# A nanobody against a Synechococcus UPF0033 protein

The target, a UPF0033 domain-containing protein from Synechococcus: MPLDLRGTPCPLNLIRTRLALEKLSAGSTLVVQLDGGEPDQLVGESLRTSSDVGALERAQQPDGSVTFSITRA

The starting nanobody (VHH): QLQLQESGPGLVKPSETLSLTCTVSGGSVLSDGYKGGWIRQPPGKGLEWIGHINEDGKTNYNPSLENRVTISVDTSKNQFSLKLSSVTAADTAVYYCARNGLIDWSHPSSNSGYRGQGTLVTVSS

Predicted structure:
């Protein structure tokens, strides 16, 4: 059940991602779709350094958007 | 450029302990808030987070595995390791070590030092 944040600018896309992640139990996975470019870079960097993230999968889509699958630590 | 590589036996007998080491080169293993993580992918299934270890040595484990998992770091060797005890066939998977747990499928052969290439560990008699 992905959270579609394409079209949502930074930092709102990050805020929404973190709020959704806070609701998960450890080991559960949130899927987020983001625009490429700045959302990919800024949200991605925040997730890579977050203590609340155990695993992070990134895949760039053919349309240039990115998908992050985020496993709560 | 930072690089990670898994090492350890590819075959482990049931009830024994799976033991893997991640060797980090080109940089420090746990600098600047980065974490050393272990992730696995069983055949035909999605990734499962195993756990990670922070620069101060604190560990955080997936609750489904925490009774069997130990992650440790040896900063003098620039390595961190995974031990998973009492293995069964369900523990057969490709095991990845990763900085901050990142797997980037867009560039699976290189993620600028965020993960190793993965190592298959088979649990079989």
């Amino acid at each position: 059940m992905p959270l579609d944040l394409r079209g949502t600018p930074c930092p709102l896309n990050l805020i929404r991602t973190r709020l959704a992640l806070e609701k998960l139990s450890a080991g559960s996975t949130l899927v987020v779709q983001l625009d490429g470019g700045e959302p990919d870079q800024l949200v991605g960097e925040s997730l890579r350094t977050s203590s609340d993230v155990g695993a992070l999968e990134r895949a760039q889509q053919p349309d240039g958007s990115v998908t992050f699958s985020i496993t709560r630590a | 450029q930072l690089q990670l590589q898994e090492s350890g036996p590819g075959l482990v007998k049931p009830s024994e302990t799976l033991s893997l080491t991640c060797t980090v080169s080109g940089g420090s293993v746990l600098s600047d808030g980065y974490k050393g993580g272990w992730i696995r992918q069983p055949p035909g299934k999605g990734l499962e987070w195993i756990g990670h270890i922070n620069e101060d040595g604190k560990t955080n484990y997936n609750p489904s595995l925490e009774n069997r998992v130990t992650i440790s770091v040896d900063t003098s060797k620039n390595q961190f390791s995974l031990k998973l005890s009492s293995v069964t066939a369900a523990d057969t998977a490709v095991y990845y070590c990763a900085r901050n747990g990142l797997i980037d499928w867009s560039h699976p052969s290189s993620n600028s030092g965020y993960r190793g290439q993965g190592t298959l560990v088979t649990v079989s008699s």

The site centers on a target strand running from G54 to Q60, together with R48 on a helix and the loop between them. The binder's CDR3 follows this strand, making backbone hydrogen bonds with target L56 and R58. From the binder's framework, I39, L47, W49 and P63 rest on the strand and nearby residues, while CDR1 reaches the loop. Numbering is sequential along each chain, not by an antibody scheme.

All structures and outcomes here are computed rather than measured, so statements about binding are predictions. Each variant is made from the baseline, the best design so far, and is compared with it. Replacements are always in the binder.

## CDR3 along the target strand

The variant with W105Y and S106L scores far below the baseline. Binder W105 lies against target E57, hydrogen bonds to it and pairs its backbone with target R58, while binder S106 bonds to the backbone of target Q60. The variant has no reliable pose. A smaller ring may cover E57 less well, and leucine lacks serine's hydroxyl, but the two effects cannot be separated.

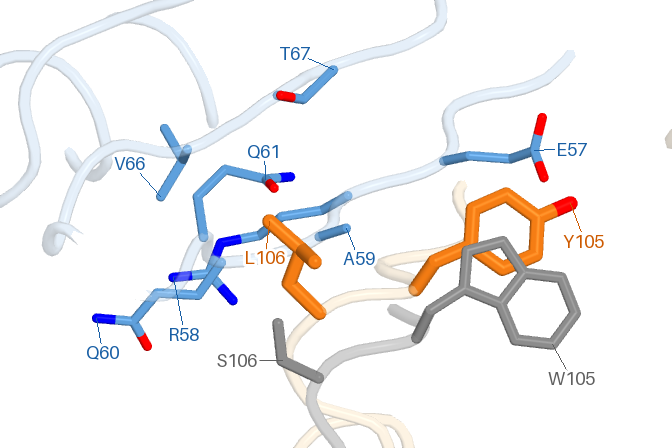
W105Y and S106L on the baseline pose near target E57, R58 and Q60, with old side chains gray, new ones orange and target residues blue. Each close-up shows one of several predicted models, with close polar atoms joined by dashes; a bond that most other predictions lack is treated as absent in the text.

Combining L102H with S106A gives a score below the baseline. Binder L102 sits against target R48 and L56, where the more polar histidine may be a poorer partner, and alanine removes the hydroxyl near target Q60. Either could matter, as the new contacts are uncertain.

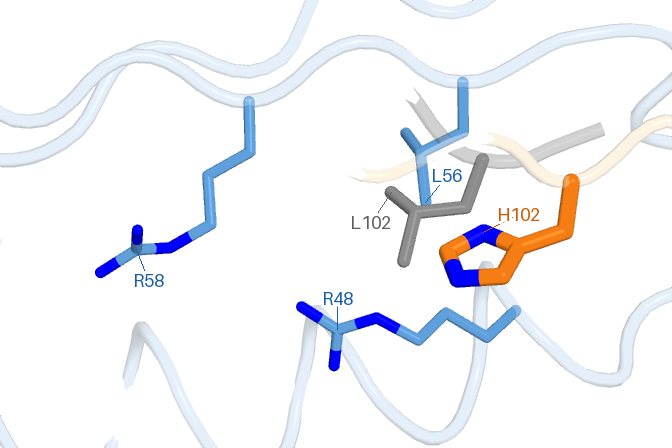
L102H beside target R48, L56 and R58.

N100L with G101I scores far below the baseline. Binder N100 hydrogen bonds to the backbone of target R48, and G101 pairs with the backbone of target L56. Leucine has no amide to offer, and isoleucine adds bulk where the two chains come close. Both are plausible reasons why no dependable pose emerges.

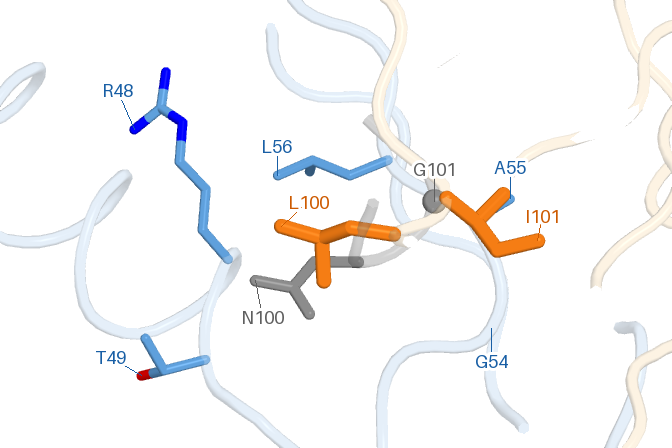
N100L and G101I near target R48, T49 and G54 to L56.

Paired with S31G instead, N100L again falls far below the baseline. The binder's placement is again uncertain. Since S31 in CDR1 has no lasting contact with the target, suspicion falls on the loss of the N100 amide, although glycine could also loosen CDR1.

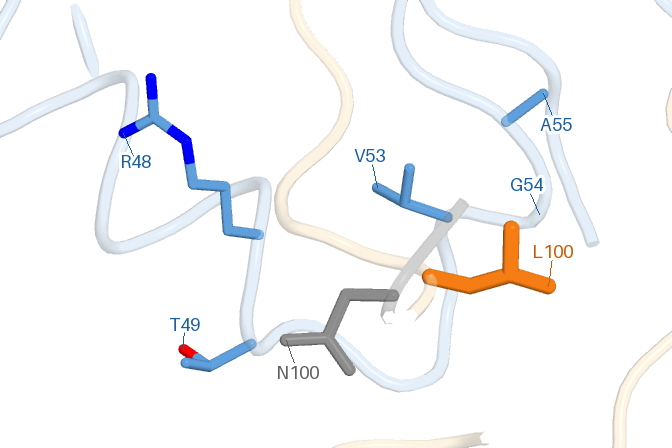
N100L on the baseline pose, near target R48, T49 and V53.

## CDR1 and the target loop

The variant carrying K35R and S110G scores above the baseline. Binder K35 hydrogen bonds to the backbone of target S50, whereas R35 reaches that of V53. Binder S106 also gains a hydrogen bond to target R58. Position 110 makes no steady contact before or after, so arginine is the likelier contributor, its broad guanidinium group being well suited to a loop's backbone carbonyls. Both replacements are carried forward.

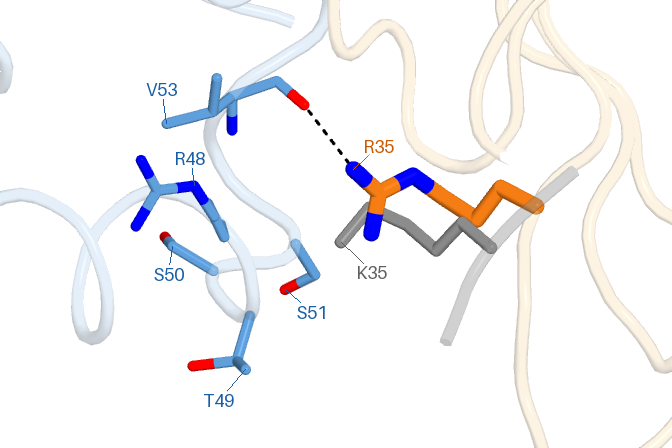
K35R beside target S50, S51 and V53.

## CDR3 around target L56 and R58

I103Q together with W105K scores far below the new baseline. Binder I103 makes backbone hydrogen bonds with target L56 and R58, and W105 continues that pairing while covering target E57. The variant cannot be placed with confidence. Losing isoleucine, which favors an extended backbone, may disturb the pairing, but this variant alone cannot apportion the blame.

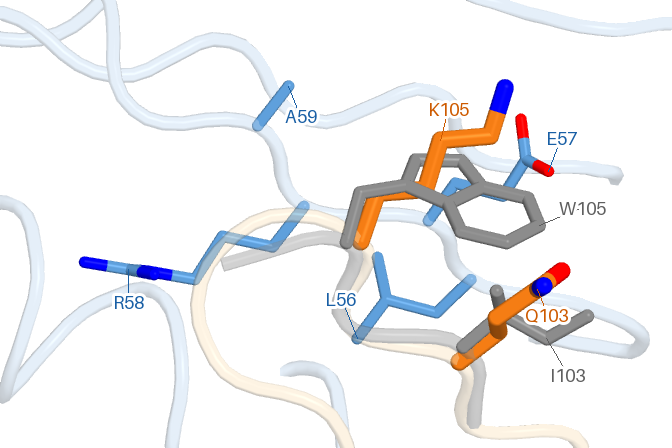
I103Q and W105K along target L56 to A59.

With N60M and D104Q, the score drops far below the baseline. N60 in CDR2 only grazes target A73, whereas binder D104 lies against target R58 and forms a salt bridge with it. Neutral glutamine cannot keep that charge pair. This is the more obvious explanation, though there is no trustworthy pose to check it against.

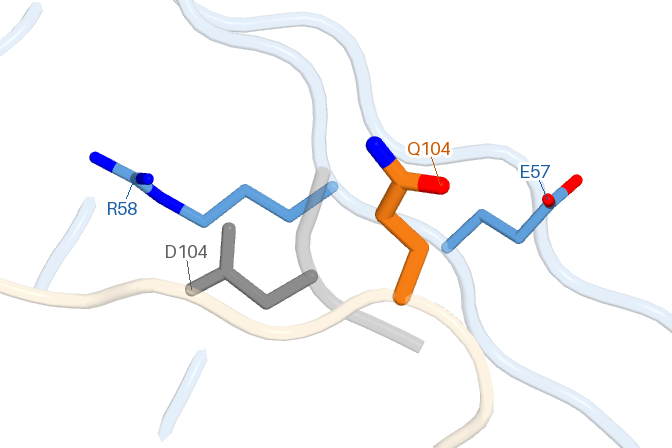
D104Q near target E57 and R58.

I103L and D104P also land far below the baseline. Proline removes the charge facing target R58 and restricts the backbone right beside the hydrogen bonds of binder position 103. Leucine stays hydrophobic but lacks isoleucine's branch next to the backbone. The pose is unresolved, perhaps because CDR3 no longer matches the strand.

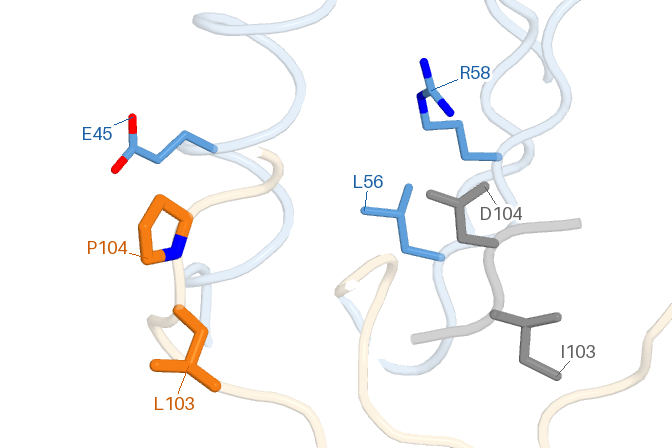
I103L and D104P on the baseline pose, with target E45, L56 and R58.

The G101S and I103W variant scores far below the baseline. Both original residues pair with the backbone of target L56, and both replacements are larger. Side chains can affect backbone bonds by changing a loop's shape and how closely it approaches, so crowding may explain the lack of a settled pose.

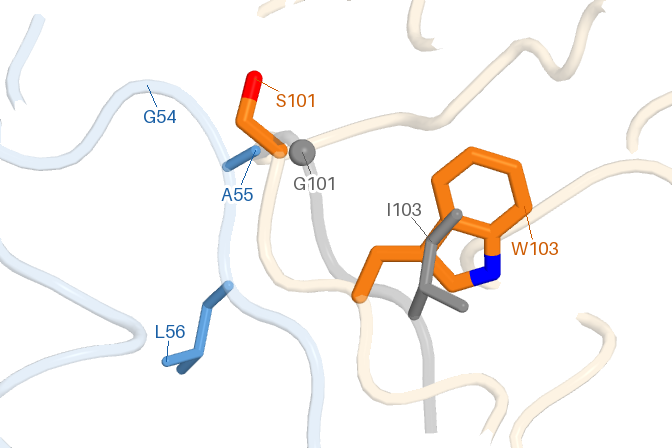
G101S and I103W on the baseline pose, beside target G54, A55 and L56.

When G101S accompanies N100Y, the result is likewise far below the baseline. A large ring replaces the small amide that bonds to the backbone of target R48, and serine again adds a side chain near target L56. No reliable contacts can be read, but this stretch may have little spare room.

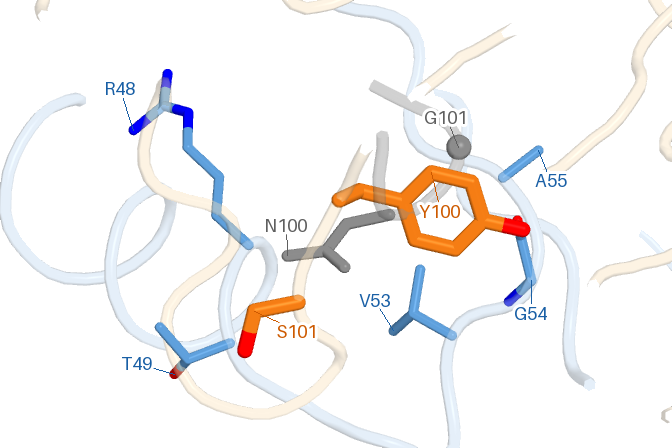
N100Y and G101S on the baseline pose, near target R48, T49, V53 and G54.

L102K with I103L scores far below the baseline. Lysine brings a positive charge to a position that touches target R48, so repulsion is plausible. However, I103L has now appeared in two poor variants, and with the pose undetermined it remains a suspect too.

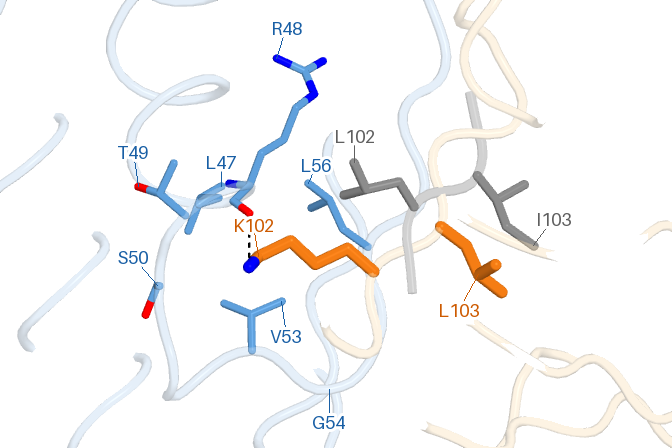
L102K and I103L with target R48, L56 and their neighbors.

R35W and D104E put the score far below the baseline. Binder W35 rests on target S51 in place of arginine's hydrogen bond to V53. Binder E104 still touches target R58, but its salt bridge goes to R48. The pose shifts: binder W49 loses contact with target A55 and T71, and G101 loses its backbone bond to target L56. Keeping a negative charge evidently does not guarantee the same partner, though either replacement could drive the shift.

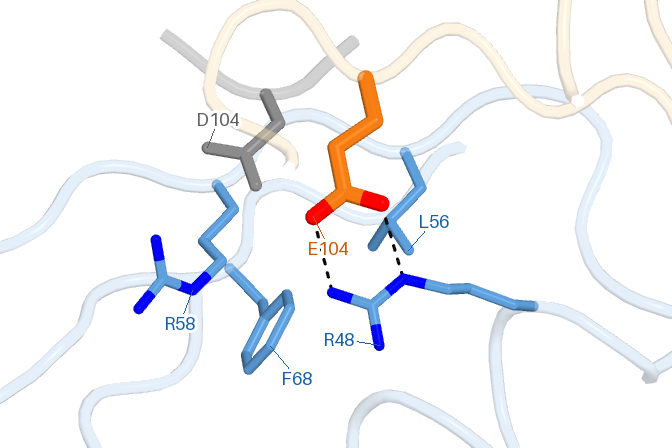
D104E among target R48, L56, R58 and F68.

L102Y with S106E scores above the baseline. Binder Y102 keeps leucine's contacts with target R48 and L56 and extends to R58. Binder E106 gives up serine's hydrogen bond to R58, but retains the bond to the Q60 backbone and now lies against that target residue. Binder Y114 also comes into contact with target R48. An aromatic ring suits the flat ends of arginines, which may explain part of the gain. Both replacements enter the baseline.

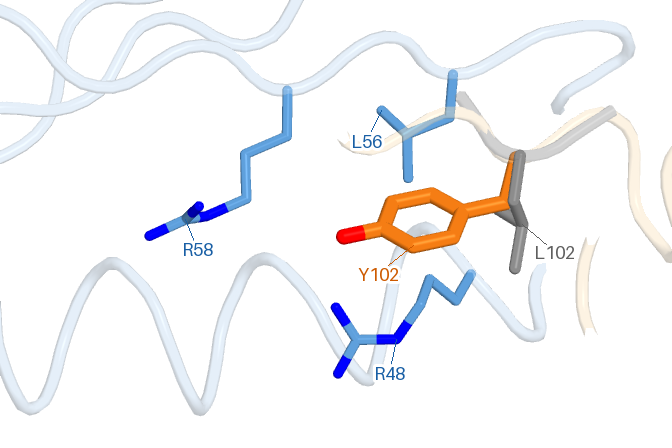
L102Y with target R48, L56 and R58.

## CDR3 facing target R48 and E57

The variant with N100H and W105I scores far below this baseline. Binder H100 preserves the hydrogen bond to the target R48 backbone. I105 still touches target E57, but the hydrogen bonds to E57 and the R58 backbone are gone. Elsewhere, binder R35 trades its bond to target S50 for one to S51, and binder W49 loses its bond to G54 and its contact with A55. Changes in CDR3 thus appear to unsettle the framework's contacts as well.

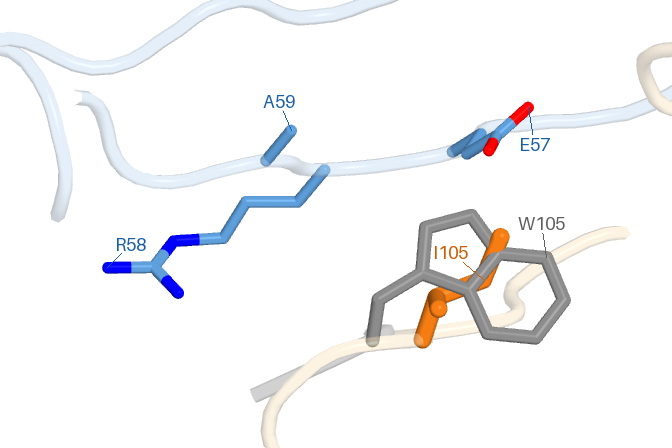
W105I beside target E57, R58 and A59.

N100Y plus E106K comes in far below the baseline. Tyrosine again replaces the compact amide near target R48, and lysine reverses the charge beside target Q60. No convincing pose results. Its earlier poor showing makes N100Y a suspect, although neither variant tests it alone.

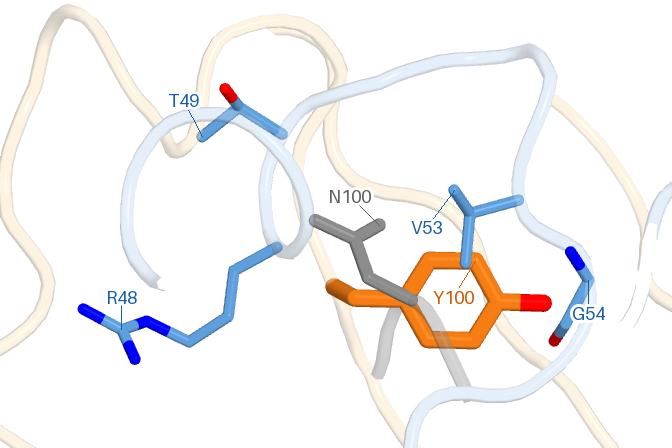
N100Y on the baseline pose, near target R48, T49, V53 and G54.

With W105D and E106Q, the design scores below the baseline. Binder D105 keeps the backbone pairing with target R58 and touches A59, but no longer engages E57, as might be expected of two negative charges. Q106 stays against target Q60 without the hydrogen bond. Binder Y102 also loses contact with target R58, and Y114 with target R48.

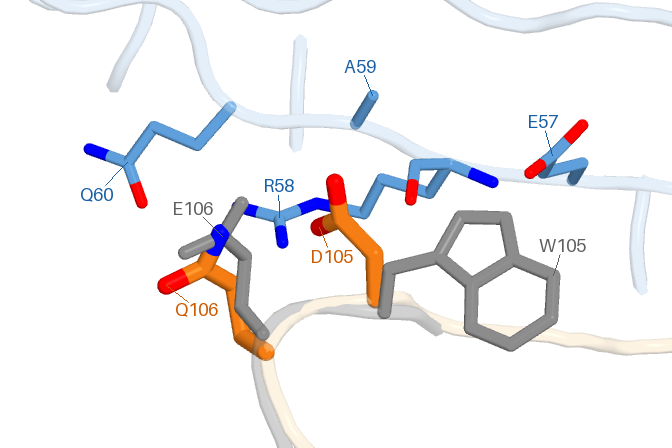
W105D and E106Q along target E57 to Q60.

D56E with W105K scores above the baseline. Binder K105 forms a salt bridge with target E57, lies along E57, R58 and A59, and preserves the backbone pairing with R58. Binder position 56, in CDR2, has no persistent contact in either form, and Y114 loses its contact with target R48. The new charge pair is therefore the likely source of the gain. W105K fared poorly alongside I103Q, which now points toward I103Q, although the baseline has also changed since then. Both D56E and W105K are kept.

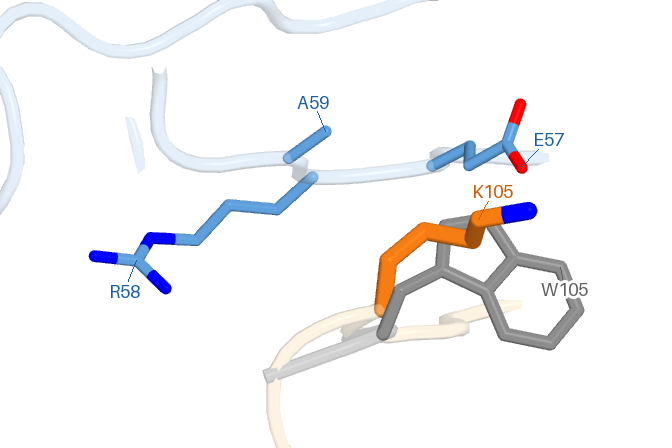
W105K beside target E57, R58 and A59.

N100Q and Y102E score far below the updated baseline. Glutamine keeps the amide but lengthens its reach, which may spoil the bond to the target R48 backbone. Glutamate might seem to suit target R48 and R58, yet it removes the ring that covers them and L56. Without a credible pose, both explanations are tentative.

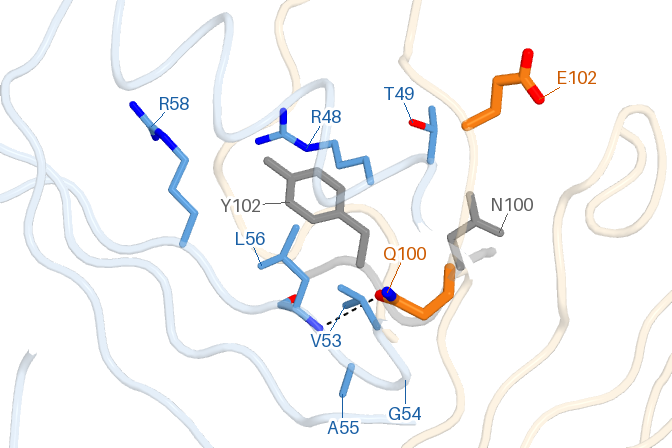
N100Q and Y102E near target R48, T49, L56 and R58.

For N100I with Y102D, the score is far below the baseline. The binder adopts a different pose, in which these positions leave target R48, L56 and R58. I100 instead meets target L12, I15, R16 and L19, and D102 forms a salt bridge with target K23. Chemically sensible contacts on another surface need not make up for those left behind.

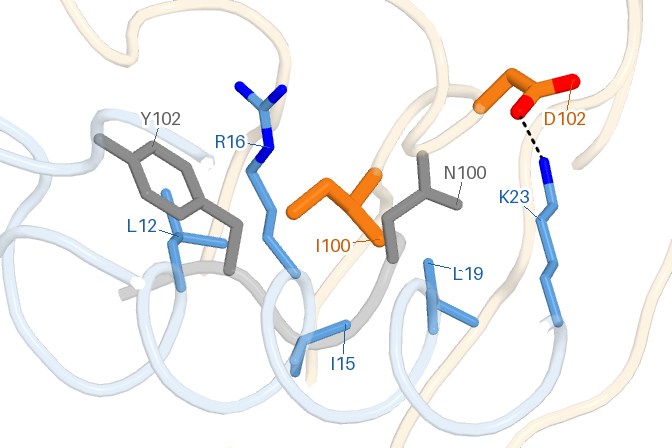
N100I and Y102D near target L12, I15, R16, L19 and K23, with the old binder laid onto the new pose.

## The whole interface

The best design overall: QLQLQESGPGLVKPSETLSLTCTVSGGSVLSDGYRGGWIRQPPGKGLEWIGHINEEGKTNYNPSLENRVTISVDTSKNQFSLKLSSVTAADTAVYYCARNGYIDKEHPSGNSGYRGQGTLVTVSS

It carries K35R, D56E, L102Y, W105K, S106E and S110G. It scores far above the start, and its interface is predicted with confidence.

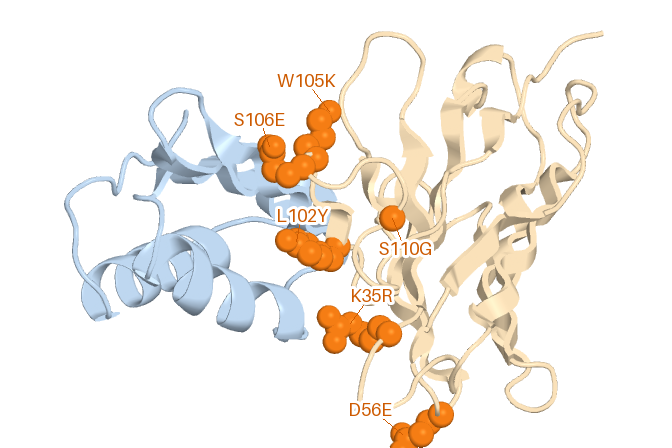
The final complex, with the target pale blue, the binder pale orange and side chains that differ from the start as orange spheres.

The predictions favor a CDR3 that pairs with the backbone of target L56 and R58 through binder positions 101, 103 and 105. Around that pairing they favor a compact amide at N100, glycine at 101, isoleucine at 103 and the short acid D104 opposite target R58. Every variant altering one of these four scores far below its baseline, though replacements always come in pairs, so individual preferences are inferences.

The favored side chains nearby are tyrosine at 102 across target R48, L56 and R58, lysine at 105 against target E57, and glutamate at 106 beside target Q60. In CDR1, arginine at 35 bonds to the backbone of target S50 and V53. Framework residues I39, L47, W49 and P63 supply largely hydrophobic contact, with no alternatives tested.

For predicted binding, the things to avoid are bulky or hydrophobic residues at binder positions 100 and 101, a charge at 102, an acid at 105, and replacements at 103 or 104 that could disturb the pairing with the target strand.